The target is 3'(2'),5-bisphosphonucleoside 3'(2')-phosphohydrolase from Actinomycetota.

Target sequence: MEDHEVAGLLAGEAGDLLLEIRDRAMAEGWSPNRLRDEGDRQAHRLLVDRLNGLRPHDALLSEEGQDDGARVDAERVWIVDPLDGTHDFGRPGSIEWAVHVALVVDGSPSAAAVCLPASRRLYGTAMSTAARPAERDRPVVITSRSQWGEAEEVAAAIGGVVRSCGSAGVKAMAVVAGSADVYVHPSGLYEWDACAPAGVAMAAGLDVHGVDGSRLQFNKARPVVPGLVISRPEYTVSVLGALRW

Starting minibinder: MKTVTVDGKEYRIIRKMLADFSQGEPKAYLRLEDVETGRRYAALVPNDPDEDFDDNIRRWLLENA

All structures and outcomes here are model predictions, not experimental results.

Problem: Is predicted binding lost with the binder edits L18Q/A19L/Q23F/A43Y?

Solution: No, it's about preserved, and the starting design remains the incumbent, the best so far. On the binder's second strand, Q18 keeps the backbone hydrogen bonds to target R120 and L122, while the larger L19 reaches target Y123. In the following loop, F23 meets target M127. The extra packing brings no clear benefit.

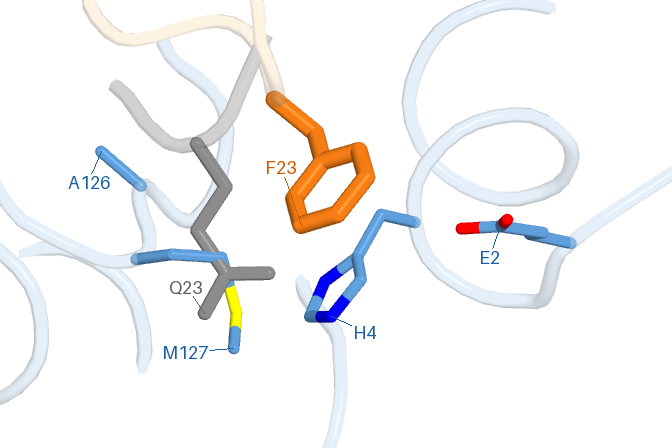
Q23F near target H4, A126 and M127, with the old side chain gray, the new one orange and target residues blue. Dashes in these pictures mark polar contacts in a single prediction; the text counts only contacts that most of the models share.

Problem: After K16D/A43S, how well is this binder predicted to bind?

Solution: Less well than before. Reversing the charge at binder position 16 creates a salt bridge with target R120, and position 43 still only grazes target L9. These contacts don't explain the decline.

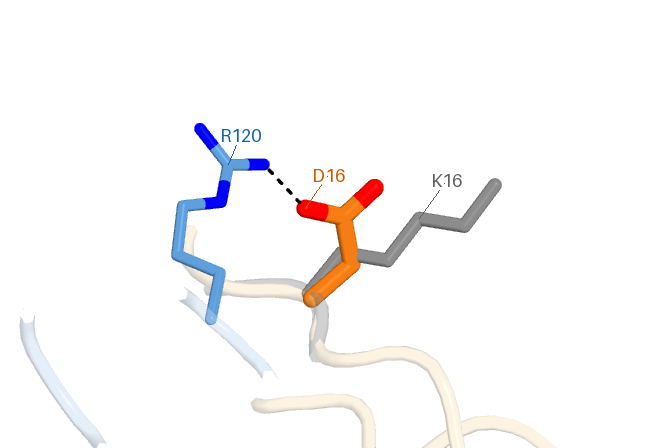
K16D beside target R120.

Problem: Is predicted binding better after R15Y/Y29R, or not?

Solution: Not. It's far worse, and the binder cannot be placed reliably. Binder R15 had formed a salt bridge with target D16. Y29, on the third strand, had hydrogen-bonded to that aspartate and covered the target helix at L9, G12 and E13. Losing either the charge or the flat ring could be responsible.

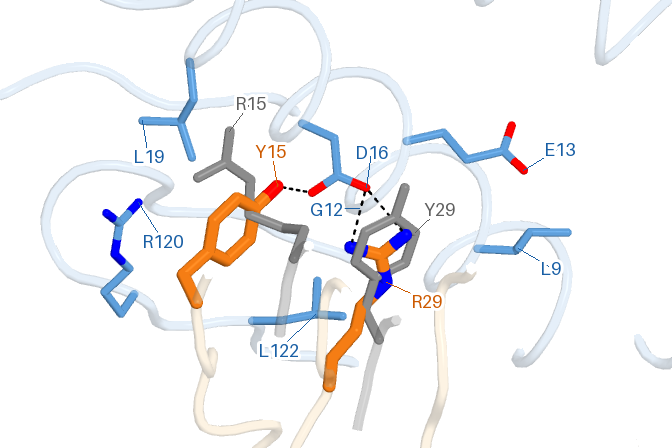
R15Y/Y29R with target L9, G12, E13, D16 and L19.

Problem: Is predicted binding lost with M17S/Y29H?

Solution: Yes, it declines sharply, leaving no dependable binding position. Binder M17 had lain against target D16, C115 and R120. Serine is probably too short to fill that space, and histidine offers the helix a smaller, more polar ring than tyrosine.

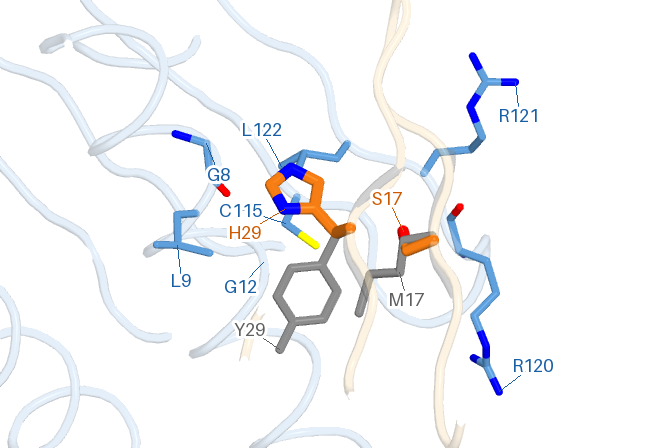
M17S/Y29H laid onto the earlier pose, near target L9, G12, C115 and R120.

Problem: After M17Q/Y29K, how well is this binder predicted to bind?

Solution: Far less well, and its placement is again uncertain. Glutamine has roughly methionine's reach but a polar tip, while lysine replaces a ring with a flexible, charged chain. Length alone seems insufficient at this pair of positions.

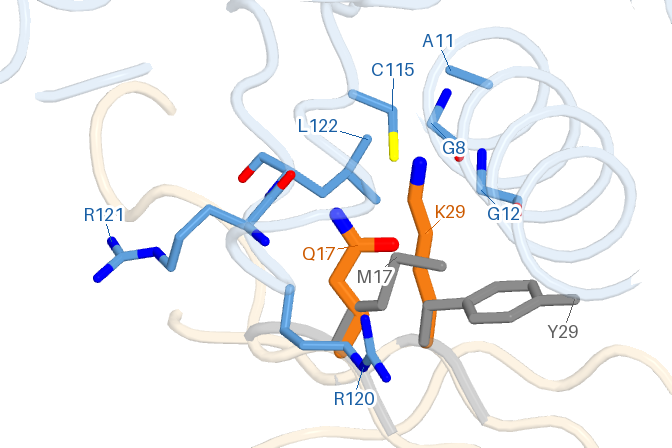
M17Q/Y29K laid onto the earlier pose, near target G12, C115, R120 and L122.

Problem: Is predicted binding better after M17S/L18A/K27R/R40T, or not?

Solution: Not. It's much worse, with no convincing arrangement on the target. Binder Y29 is intact this time, which casts suspicion on the shrunken position 17. However, R40T also removes the charge that paired with target E20, and K27R alters the partner of target E5, so the blame cannot be assigned.

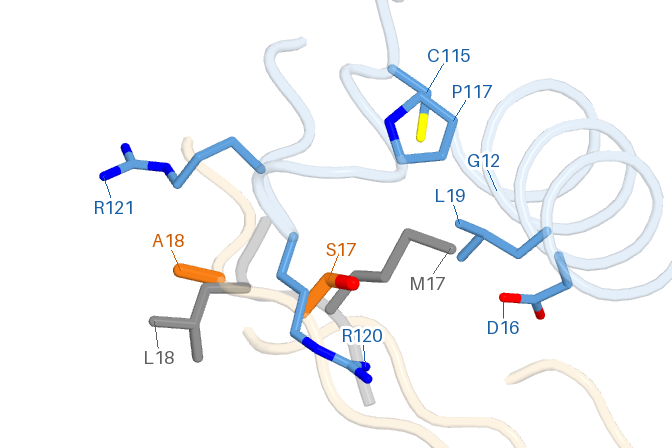
M17S/L18A with target D16, C115, R120 and R121.

Problem: Is predicted binding lost with M17F/S22D?

Solution: No, it's gained, and this design becomes the incumbent. Binder F17 keeps methionine's partners and adds target G12, G15, L19 and P117, bridging the helix and the neighboring strands. Glycines leave room for a broad ring, which probably explains the fit. D22, in the loop, makes little contact. The gain comes even though binder D20 loses its backbone bond to target L122.

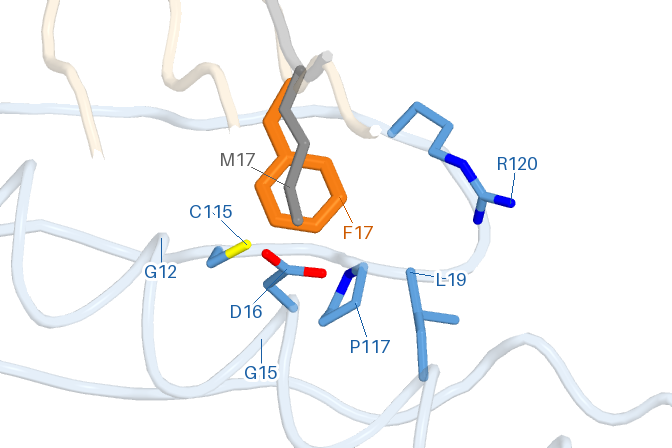
M17F among target G12, G15, L19, C115 and P117.

Problem: After F17E/R31T, how well is this binder predicted to bind?

Solution: Far less well, and no trustworthy complex emerges. Glutamate would bring a negative charge into the largely nonpolar pocket, beside acidic target D16. Threonine also gives up binder R31's salt bridges to target D16 and E20. Both edits plausibly hurt.

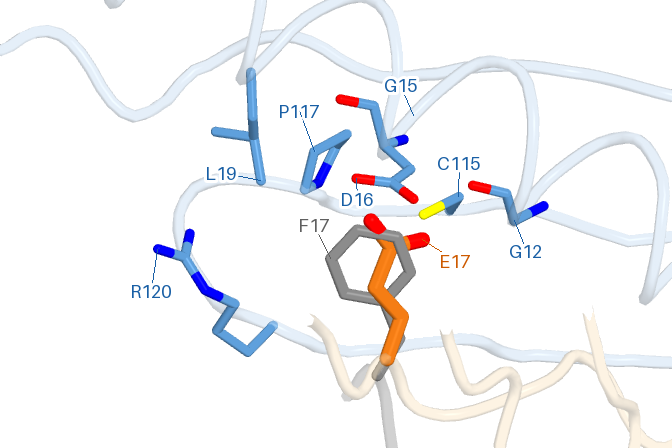
F17E laid onto the earlier pose, among target D16, L19, C115 and R120.

Problem: Is predicted binding better after A42K/A43G, or not?

Solution: Not. It's worse. On the binder's fourth strand, K42 adds a salt bridge to target E13, which alanine simply rested against, but binder E25 loses its backbone bond to target A126. Lysine may be too bulky here, or glycine may loosen the strand.

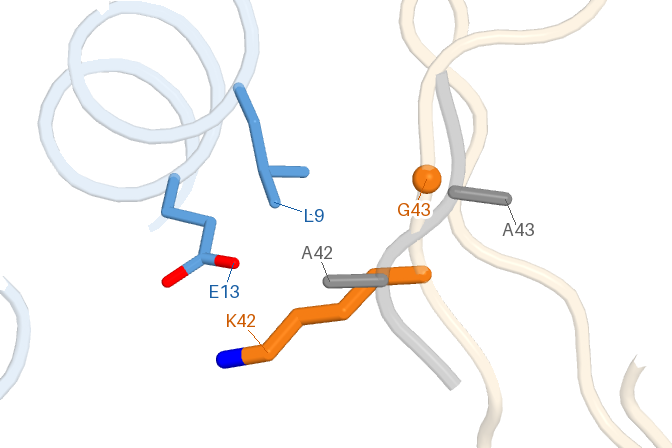
A42K/A43G beside target L9 and E13.

Problem: Is predicted binding lost with F17L/A19G?

Solution: Yes, it falls steeply. Binder L17 retains only target R120 from the ring's broad footprint, and G19 loses alanine's contact with target M127. Binder Y29's hydrogen bond to target D16 also goes. Leucine is hydrophobic, but apparently has the wrong shape for the pocket.

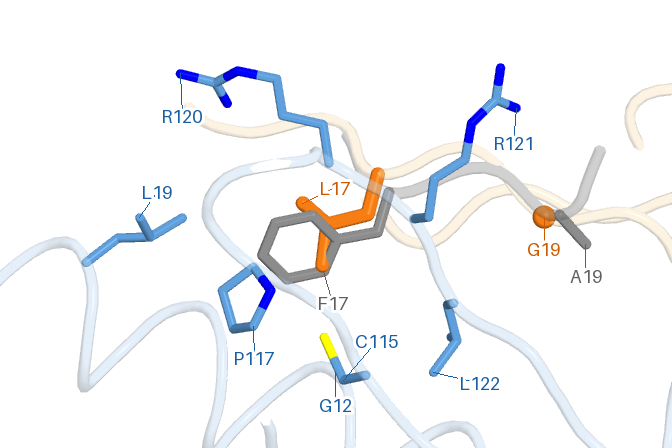
F17L/A19G near target L19, C115, R120 and L122.

Problem: After L18D/D20F/D22S/Y29W, how well is this binder predicted to bind?

Solution: Better than before, so all these edits pass into the new incumbent. Binder W29 covers the same helix face as tyrosine, reaches target L122, and trades the hydrogen bond to target D16 for one to the backbone of target L9. D18 keeps the strand pairing. F20, replacing a loosely engaged aspartate, extends that pairing to target L122 and G124 and lies against target Y123. The restored S22 bonds to the target backbone at G124, A126 and M127. No single edit can claim the gain.

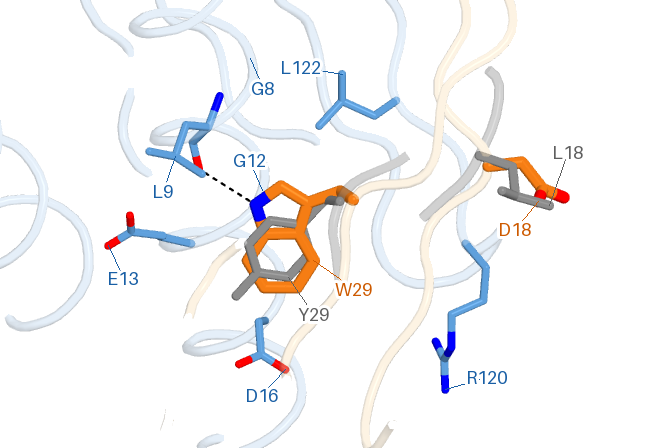
Y29W/L18D with target L9, G12, D16, R120 and L122.

Problem: Is predicted binding better after F21L/Q23E, or not?

Solution: Not. It's worse. Binder F21 had rested on target L122 and G124, whereas leucine meets target M127 instead. E23 loses glutamine's contacts with target T129 and R132 and its hydrogen bond to the backbone of target A204. Binder S22 also lets go of target G124, suggesting that the strand's end has slipped.

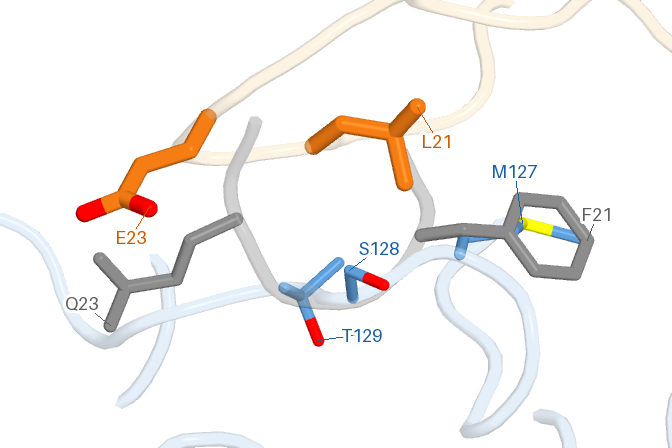
F21L/Q23E near target M127, S128 and T129, with the old binder laid onto the new pose.

Problem: Is predicted binding lost with F17L/D18S/K27N/A43V?

Solution: Yes, it declines greatly. Binder S18 preserves the backbone pairing, and positions 27 and 43 had little contact to lose. L17 again touches only target R120, making the underfilled pocket the likeliest cause.

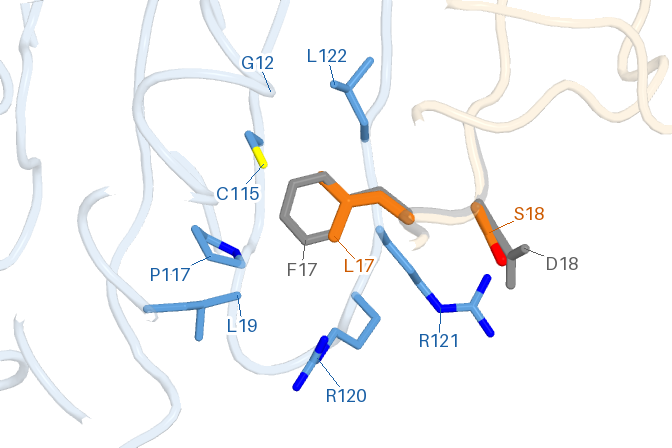
F17L/D18S near target L19, C115, R120 and L122.

Problem: After F21I/A42I, how well is this binder predicted to bind?

Solution: Far less well. Binder I21 still meets target L122 and G124, but I42 loses alanine's contact with target L9. Binder S22 parts from target G124, and binder L44 from target G8. The branched side chains may keep the sheet from lying flat against the target.

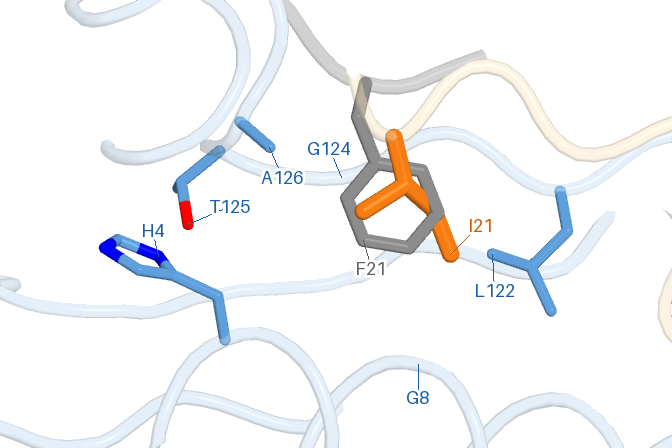
F21I near target G8, L122 and G124.

Problem: Is predicted binding better after K2R/Q23D, or not?

Solution: Better, yes, and both edits are kept. Binder position 2 stays clear of the target. D23 gives up glutamine's contacts, settling against target A126 and forming a backbone hydrogen bond with target S128, while binder S22 gains bonds to the target backbone at S128 and A130. Since glutamate appeared in a poorer design, aspartate's shortness may matter more than its charge.

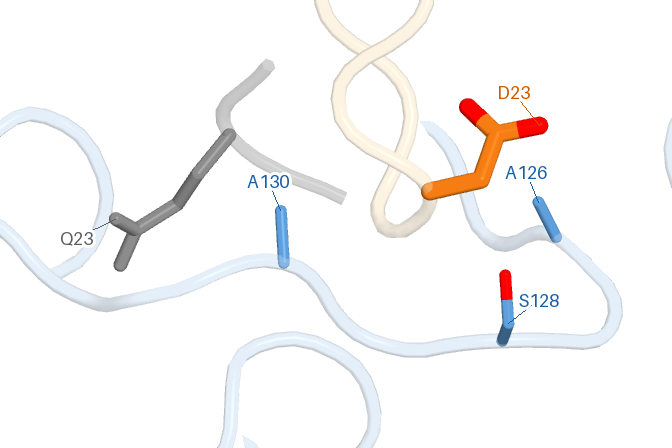
Q23D near target A126, S128 and A130, with the old binder laid onto the new pose.

This last incumbent is the best design overall, with a confidently modelled interface and far better predicted binding than the start.

Final sequence: MRTVTVDGKEYRIIRKFDAFFSDGEPKAWLRLEDVETGRRYAALVPNDPDEDFDDNIRRWLLENA

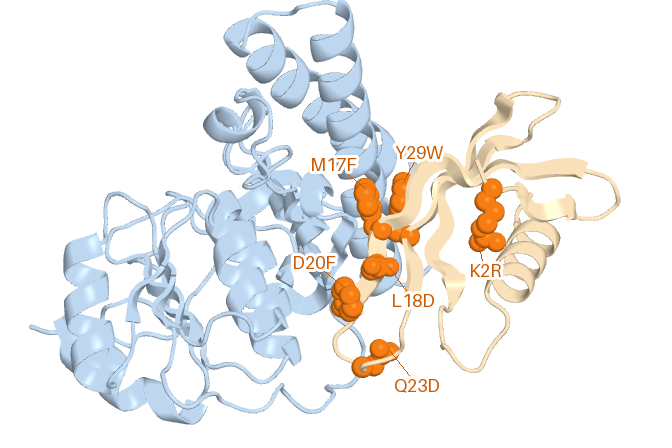
The final complex, with the target pale blue, the binder pale orange and side chains that differ from the start as orange spheres.

The predictions favor a binder strand that pairs with the target's backbone at R120, L122 and G124, flanked by aromatic rings. Binder F17 fills the pocket around target G15, L19 and C115, W29 covers the helix from target L9 to D16, and F20 and F21 lie along target L122 to G124. Binder position 18 works mainly through its backbone, while the short, polar S22 and D23 engage the adjoining target loop. Binder R15, R31 and R40 complement acidic target D16 and E20, and a small A42 sits with L44 against the helix.

The predictions argue against polar residues or leucine at binder position 17, positively charged or smaller polar side chains at 29, branched aliphatic ones at 21, and bulk at 42, though each was tried alongside other edits. Neither design that gained a salt bridge through position 16 or 42 improved, so close fit and backbone pairing appear to matter more than added charge pairs.